Mutating a nanobody against the copper chaperone PCu(A)C

The target is the copper chaperone PCu(A)C from Melioribacter, possibly a single domain of it: MKRILLLTIFLPLLINAQQSKLKIESAWARPAASGHNSALYMTISNTGDSEDTLYAAKSAAAQIVEIHETYKAGDDMMGMREVDHVEIAPESSVSFKPGGHHIMLIGATIDLKAGDTIKVDLFFRKNGKLTVEATVKSF

The starting nanobody, numbered sequentially rather than by an antibody scheme: QVQLQESGGGLVQPGGSLRLSCAASGSSIILDYMGWYRQPPGKQREWVATISRGGKPKYADSVKGRFAISRDNAKNTVYLQMNDLKPEDTAVYYCNAFFGDAESWGQGTQVTVSS

This is the structural model for those sequences.
């Protein structure tokens, strides 16, 4: 007598609808010795039909992580300052680049050498947490 | 261009207080951030506190509630009031400042908390 064992495969439902609307590309960070400061740059694209908002960032690679913007401080001088958030309009993108927005990494916890990869968690009001891997490289 | 000079370090007993100062020279621009880092004996430099141009302070967990950072923008000077000092606060304390992507470090001032 052959007993047929019916194996029921329980496949978990994966819901990625919110994360599939934001795309983070070209993430990179400046080199820095431990205890020094670095910056993260990237492009955040929103292909969805509603606005999203970046309101926080965290990383084990730095003691403090802040969202910054660049501003003109004088004729030939550019300063930077913390902002509370960055809005990502529907069907648009925001470029975090030198001279614009960036993620400031204050007090690196390890040496950040060219070729290394660091993880940075970005927090969005609608998409929640997105983790990016940034390549450390000289610009 | 920007030069930083720390002062106010010294020898103090546990539970004592010290006030560090750091003056920036070589620029009339109010710096975006000023802060304090420390390097304990035989350890890597670690962040202590940062204060923005607008006076918003942030602290490492190990010093929160005991240390207070402040700044005088007219003098481009940052201060660190250190209260309830502990032996583990023994370190060389470094001033740091930045404006845009330009960063400067001081030469350091020794703080020794002797039991």
């Amino acid at each position: 007598m052959k007993r047929i064992l019916l194996l029921t495969i329980f496949l978990p439902l994966l819901i990625n609808a919110q994360q599939s609307k934001l795309k983070i590309e070209s993430a990179w960070a400046r080199p820095a010795a431990s205890g020094h400061n670095s910056a993260l740059y990237m492009t955040i694209s929103n292909t969805g039909d509603s606005e999203d908002t970046l309101y926080a960032a965290k990383s084990a690679a730095a003691q403090i992580v802040e969202i910054h913007e660049t501003y003109k401080a004088g004729d030939d001088m550019m300063g930077m300052r913390e902002v509370d958030h960055v809005e990502i309009a529907p069907e648009s993108s925001v470029s975090f680049k030198p001279g614009g927005h960036h993620i400031m990494l204050i007090g690196a916890t390890i040496d950040l050498k060219a070729g290394d990869t660091i993880k940075v968690d970005l927090f969005f009001r609608k998409n929640g947490k997105l983790t990016v891997e940034a390549t450390v490289k000289s610009f | 261009q920007v030069q930083l000079q720390e002062s106010g370090g010294g020898l103090v007993q546990p539970g004592g207080s010290l006030r560090l100062s750091c003056a920036a020279s070589g620029s009339s621009i109010i710096l975006d951030y000023m802060g304090w880092y420390r390097q304990p004996p035989g350890k890597q430099r670690e962040w202590v506190a940062t204060i923005s141009r607008g006076g918003k302070p942030k602290y490492a967990d190990s010093v929160k509630g005991r240390f207070a950072i402040s700044r005088d923008n007219a003098k481009n000077t940052v201060y660190l009031q250190m209260n309830d000092l502990k032996p583990e606060d023994t370190a060389v304390y470094y001033c740091n400042a930045f404006f845009g992507d330009a960063e400067s470090w001081g030469q350091g001032t020794q703080v020794t908390v002797s039991s």

All structures and binding outcomes here come from computational prediction, not from measurement.

1. Q: With the starting nanobody as the reference, what does Asp32Ser in CDR1 do? A: It gives a poorer predicted binder. Asp32 hydrogen-bonds to the target's Tyr71 and Met80 backbone, and rests against Gly79 and Met80. The shorter, neutral serine may fail to replace these contacts in this design, though the mutant cannot be placed reliably.

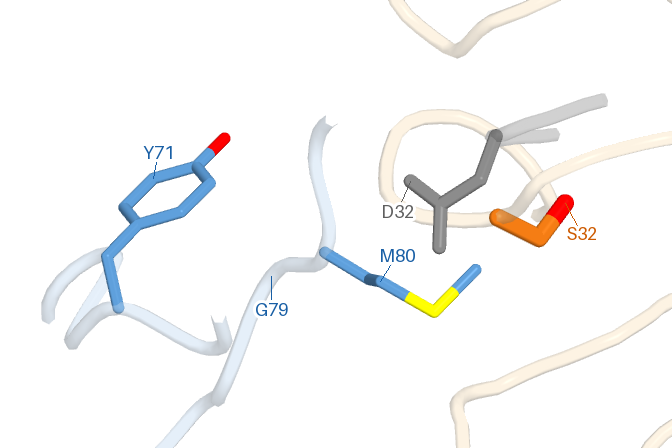
Asp32Ser with target Tyr71, Gly79 and Met80, showing the old side chain in gray, the new one in orange and target residues in blue. Here and below, any dashes link polar atoms that lie close in one sampled model; some don't hold up in repeat predictions, and the text doesn't count them.

2. Q: How does Phe98Asp in CDR3 fare? A: Predicted binding is greatly reduced. Phe98 lies against the target's Met80 and Met104. No trustworthy pose emerges for the mutant, but a charged carboxylate probably suits these nonpolar side chains poorly.

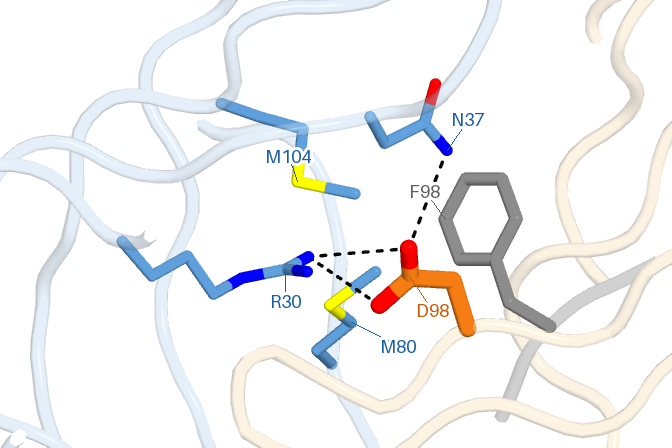
Phe98Asp with target Arg30, Asn37, Met80 and Met104.

3. Q: What follows from Arg53Pro in CDR2? A: The mutant is predicted to bind far more weakly, and its placement is uncertain. Proline cannot make arginine's hydrogen bond to the target's Tyr71, and its rigid ring may also distort the loop.

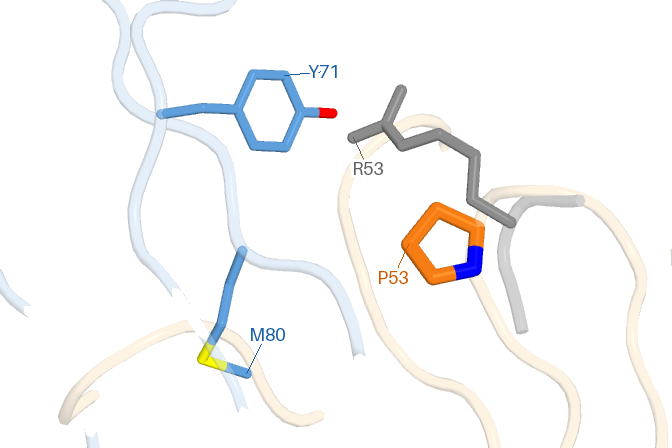
Arg53Pro with target Tyr71 and Met80.

4. Q: What is the effect of Ile29Gly + Asp32Gly in CDR1? A: This is a much poorer predicted binder, with no dependable pose. The mutations remove the side chains that meet the target's Met77 (Ile29) and Tyr71, Gly79 and Met80 (Asp32). Glycines may also loosen the loop, and neither mutation can be singled out.

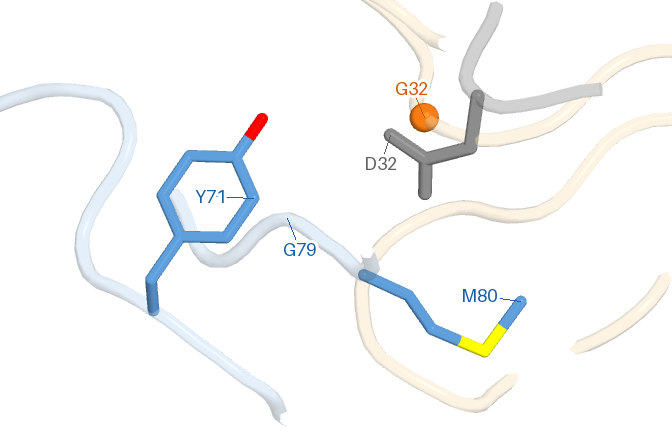
Asp32Gly with target Tyr71, Gly79 and Met80.

5. Q: How does Arg53Ile + Phe98Leu compare with the reference? A: Predicted binding is reduced. Isoleucine cannot keep the hydrogen bond to target Tyr71, and leucine may fit target Met80 and Met104 less well than phenylalanine. With the pose unresolved, either could be responsible.

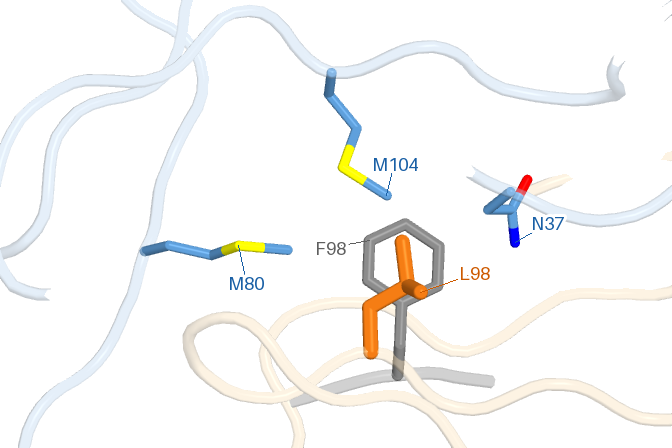
Phe98Leu with target Asn37, Met80 and Met104.

6. Q: What about Arg53Asn? A: Weaker binding is predicted. Asparagine is polar but much shorter than arginine, so it may not reach the target's Tyr71. The modelled complex is too uncertain to confirm this.

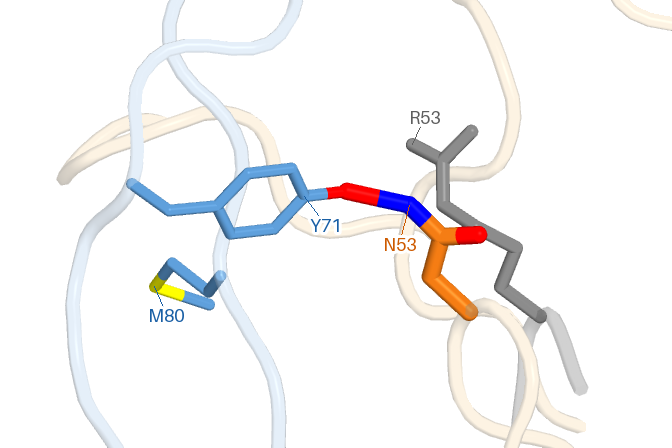
Arg53Asn with target Tyr71 and Met80.

7. Q: What happens with Asp32Lys? A: Predicted binding falls sharply, and no convincing pose is found. Aspartate can accept hydrogen bonds from the target's Tyr71 and Met80 backbone, whereas lysine's long, positive side chain is a donor and may be hard to accommodate there. The starting design remains the reference.

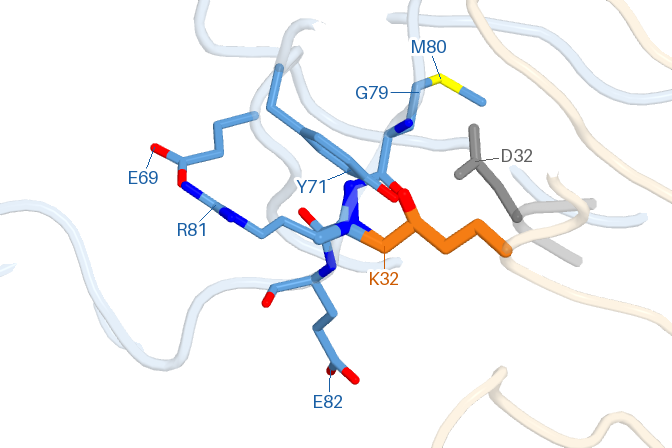
Asp32Lys with target residues including Tyr71, Gly79, Met80 and Arg81.

8. Q: What does Phe98Met + Phe99Tyr do in CDR3? A: The pair is predicted to bind far more tightly and becomes the reference. Met98 keeps contact with target Met80 and meets Asn37 in place of Met104. Tyr99 has no lasting target contact, although Phe99 lay against target Ala73, Met77, Met78 and Gly79. In the framework, binder Tyr37 now also presses against target Asn37, and binder Trp47 gains a backbone hydrogen bond to target Gln63. The nanobody may be seated better overall, but neither mutation can be credited alone.

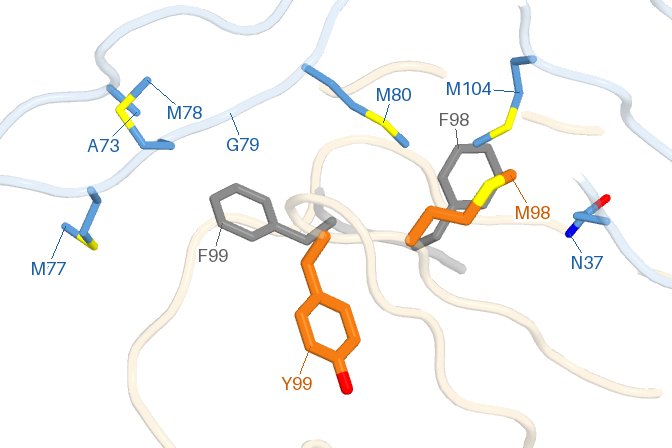
Phe98Met + Phe99Tyr with target Asn37, Ala73, Met77, Met78, Gly79, Met80 and Met104.

9. Q: How does Gly100Ala in CDR3 fare? A: Predicted binding is essentially unchanged, so the reference stands. Both residues only graze the target's Met78 and Met80, and the added methyl group seems neither to fill a pocket nor to clash.

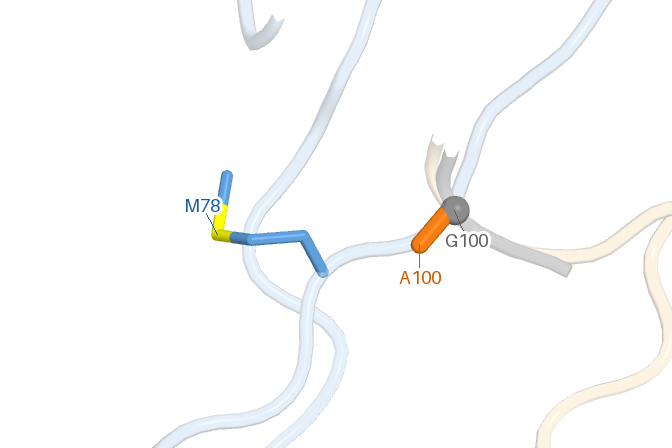
Gly100Ala with target Met78.

10. Q: What comes of Thr50Leu in CDR2? A: It is about as good a predicted binder as the reference and is not kept. Threonine brushes target Ile106, and the larger leucine brushes Glu66 as well, without firm contact. The salt bridge from binder Lys56 to target Glu82 disappears at no evident net cost.

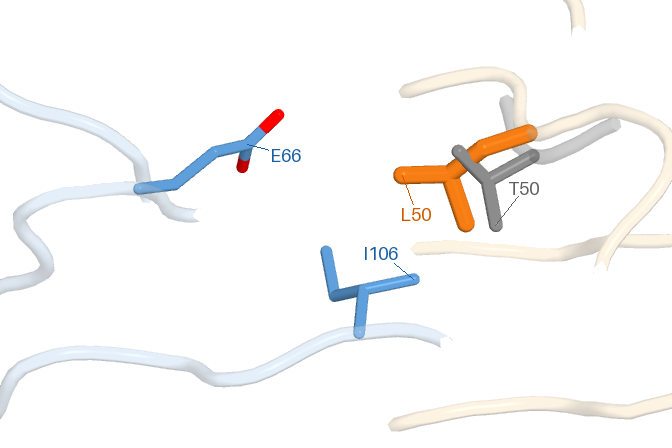
Thr50Leu with target Glu66 and Ile106.

11. Q: What does Ile30Glu in CDR1 do? A: Predicted binding stays level, and the reference is retained. Ile30 rests on target Met77, while glutamate finds no regular partner, and binder Trp47 loses its backbone hydrogen bond to target Gln63. New contacts may compensate: binder Asp32, Tyr33 and Met98 settle against target Tyr71, Met80 and Ile106, respectively.

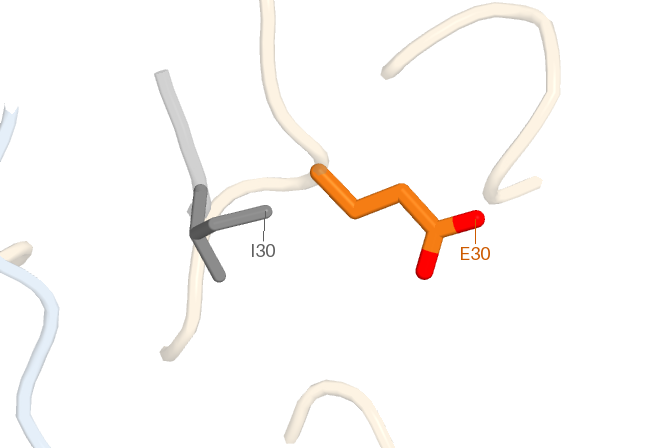
Ile30Glu, with the old binder laid onto the new pose and no target residue near enough to draw.

12. Q: How does Asp32Gly + Tyr33His + Asn96Glu, spanning CDR1 and CDR3, compare? A: It is a far poorer predicted binder, without a reliable pose. Glycine removes the side chain that meets target Gly79 and Met80. Histidine may be too short to reproduce Tyr33's hydrogen bonds to target Glu66 and His68, and Glu96 adds charge where asparagine skimmed target Asn37. Their shares of the loss cannot be separated.

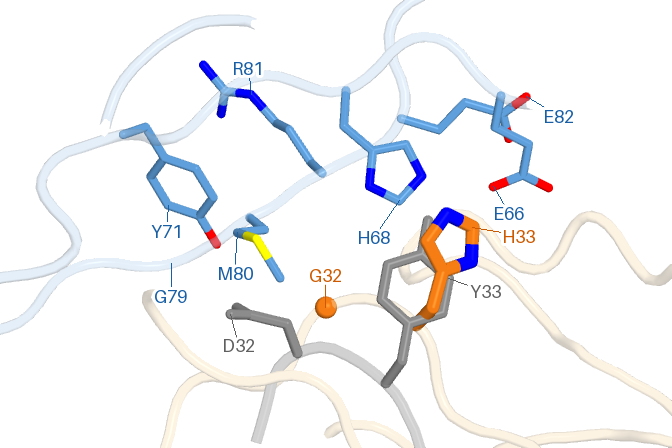
Tyr33His + Asp32Gly with target residues including Glu66, His68, Gly79 and Met80.

13. Q: What results from Ile29Val + Tyr33Glu? A: Much weaker binding is predicted, and the pose is unclear. Ile29 has only marginal contact with target Met77, so position 33 is the likelier cause, though it is not tested alone. Glutamate removes the ring lying against target His68 and would bring negative charge toward target Glu66.

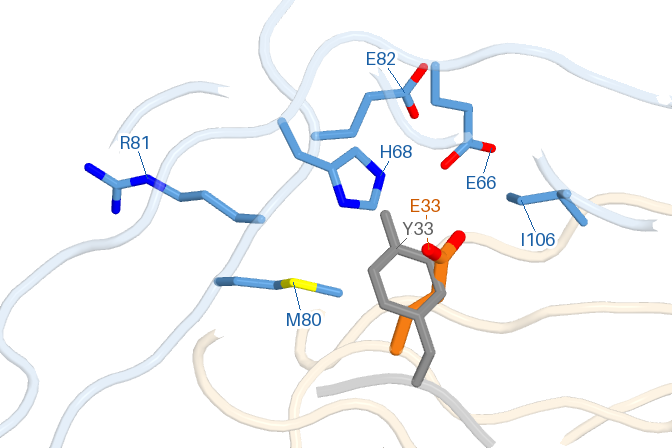
Tyr33Glu with target residues including Glu66, His68 and Met80.

14. Q: What is the effect of Leu31Phe in CDR1? A: Predicted binding is improved, making this the reference. Neither residue consistently touches the target, so direct contacts do not explain the gain. The ring may act indirectly, since binder Tyr33 now meets target Met80, binder Tyr99 meets target Met77, and binder Arg45 forms a backbone-to-backbone hydrogen bond with target Gly35.

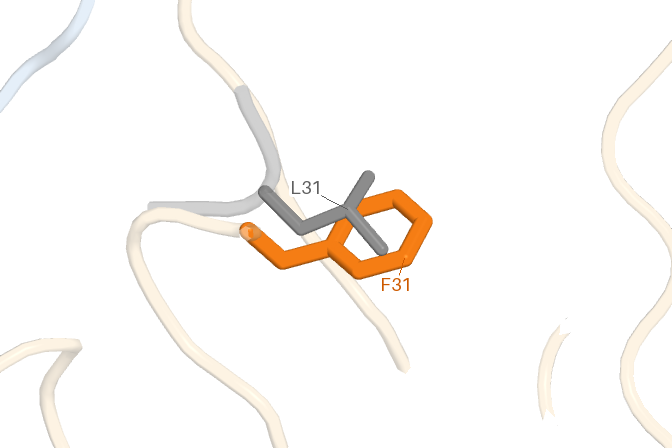
Leu31Phe, with no target residue near enough to draw.

15. Q: What does Asp32Ser do in this reference? A: It yields a better predicted binder and is carried forward. Serine gives up aspartate's packing against target Gly79 and Met80 and its hydrogen bond to the Met80 backbone, only grazing that residue. However, binder Phe31 now lies against target Ala73 and Met77 and bonds backbone to backbone with Met80. This apparently outweighs further losses: binder Tyr33's hydrogen bond to target His68 and contact with Met80, and binder Tyr37's contact with target Gly35. The same mutation reduced predicted binding in round 1, so its value depends on the background, plausibly on having Phe31 ready to engage.

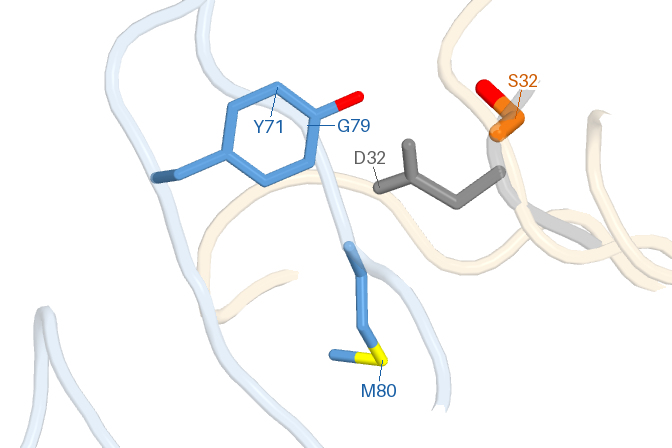
Asp32Ser with target Tyr71, Gly79 and Met80.

16. Q: How does Ser52Ala + Pro57Thr in CDR2 fare? A: Predicted binding is about the same, and the pair is not adopted. Neither position holds a target contact before or after. Binder Lys56 gains a salt bridge to target Glu82 while binder Arg53 loses its hydrogen bond to target Tyr71, possibly an even trade.

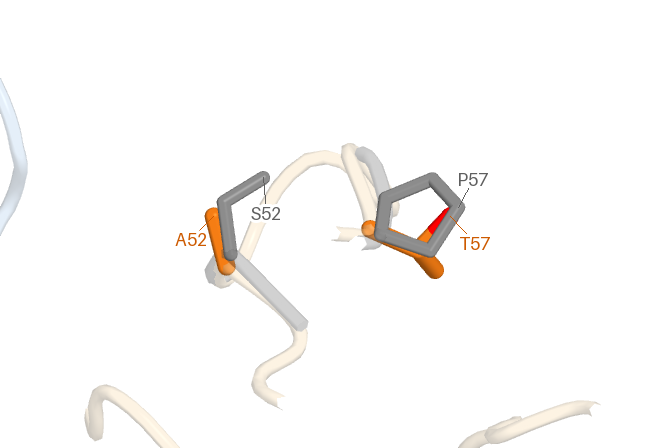
Ser52Ala + Pro57Thr, with no target residue near enough to draw.

17. Q: What follows from Arg53Gln + Met98Tyr + Ala102Val, in CDR2 and CDR3? A: This design is predicted to bind more tightly and becomes the reference. Gln53 loses the hydrogen bond to target Tyr71 but removes a positive charge close to target Arg81. That relief alone may not suffice, since the other neutral replacements accompanied weaker predicted binding in the starting design. Tyr98 keeps methionine's contacts with target Met80 and Met104, drops Ile106 and adds a hydrogen bond to Asn37. Position 102 stays out of steady contact. Elsewhere, binder Tyr33 gains target Met80 and Ile106, while binder Gly100 loses a backbone hydrogen bond to target Thr70. The gain belongs to the combination.

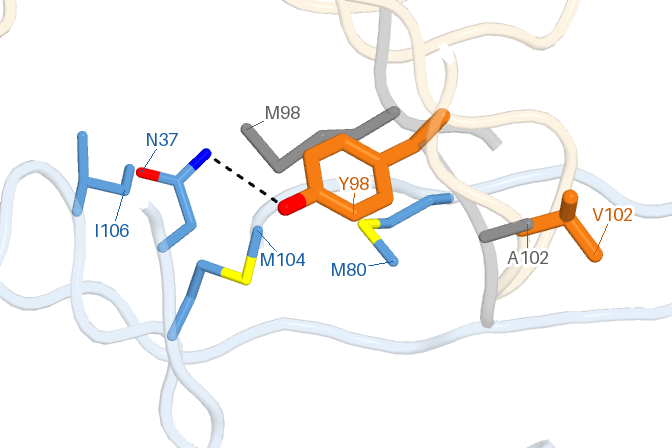
Met98Tyr + Ala102Val with target Asn37, Met80, Met104 and Ile106.

18. Q: What does Asn96Ser + Tyr98Ile do in CDR3? A: Predicted binding is reduced, and the reference stays. Ser96 loses a faint contact with target Asn37. Ile98 retains target Met80 but neither Met104 nor the Asn37 hydrogen bond. Binder Gly100 also loses its backbone pairing with target Met78, and binder Asp101 its packing against target Thr70. Losing tyrosine's reach and hydroxyl is the likelier cause, though the mutations are not separated.

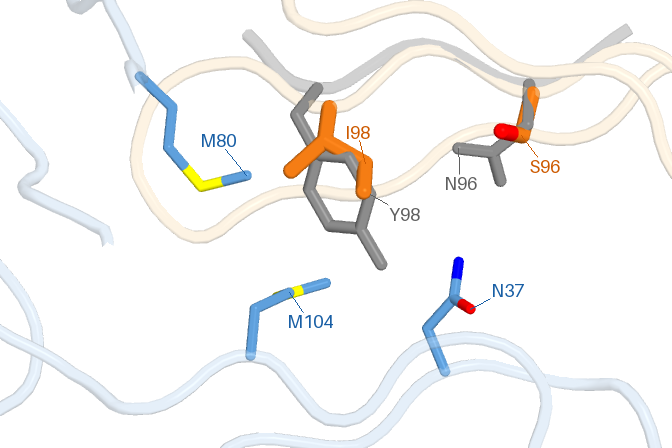
Tyr98Ile + Asn96Ser with target Asn37, Met80 and Met104.

The best design is that of round 17, a far better predicted binder than the start, with a confidently modelled interface. It carries Leu31Phe + Asp32Ser + Arg53Gln + Phe98Tyr + Phe99Tyr + Ala102Val: QVQLQESGGGLVQPGGSLRLSCAASGSSIIFSYMGWYRQPPGKQREWVATISQGGKPKYADSVKGRFAISRDNAKNTVYLQMNDLKPEDTAVYYCNAYYGDVESWGQGTQVTVSS

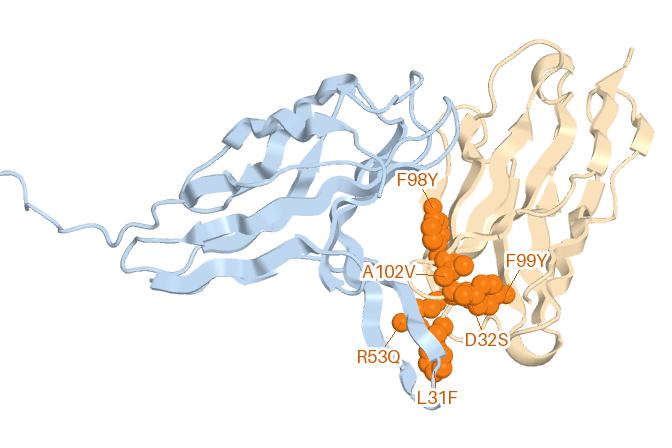
The whole final complex, with the target pale blue, the binder pale orange and side chains that differ from the start as orange spheres.

For this target, the predictions favor large side chains over its methionine-rich strands, with hydrogen bonds alongside. Binder position 98 does well with tyrosine, which covers target Met80 and Met104 and bonds to Asn37, or with methionine, although both arrive with other mutations. Binder Phe31 covers target Ala73 and Met77 once position 32 is serine. Binder Tyr33 supplies a hydroxyl for target Glu66 and a ring for His68, Met80 and Ile106.

The modelled interface also rests on residues never mutated. Binder Lys58 offers positive charge to target Glu66 and Glu82, while binder Asp101 and Glu103 hydrogen-bond to target Thr70 and Asn37, respectively. The framework aromatics Tyr37, Trp47 and Trp105 cover target Asn37, Gln63, Ile64, Ile106 and His36.

The predictions disfavor aspartate at binder position 98, lysine at 32, and proline or asparagine at 53. Combinations with glycine at 32, histidine or glutamate at 33, or leucine or isoleucine at 98 also fare poorly. The mutations tried at 30, 50, 52, 57 and 100 make little predicted difference, and position 32 shows that a mutation can merit another test once its neighbors change.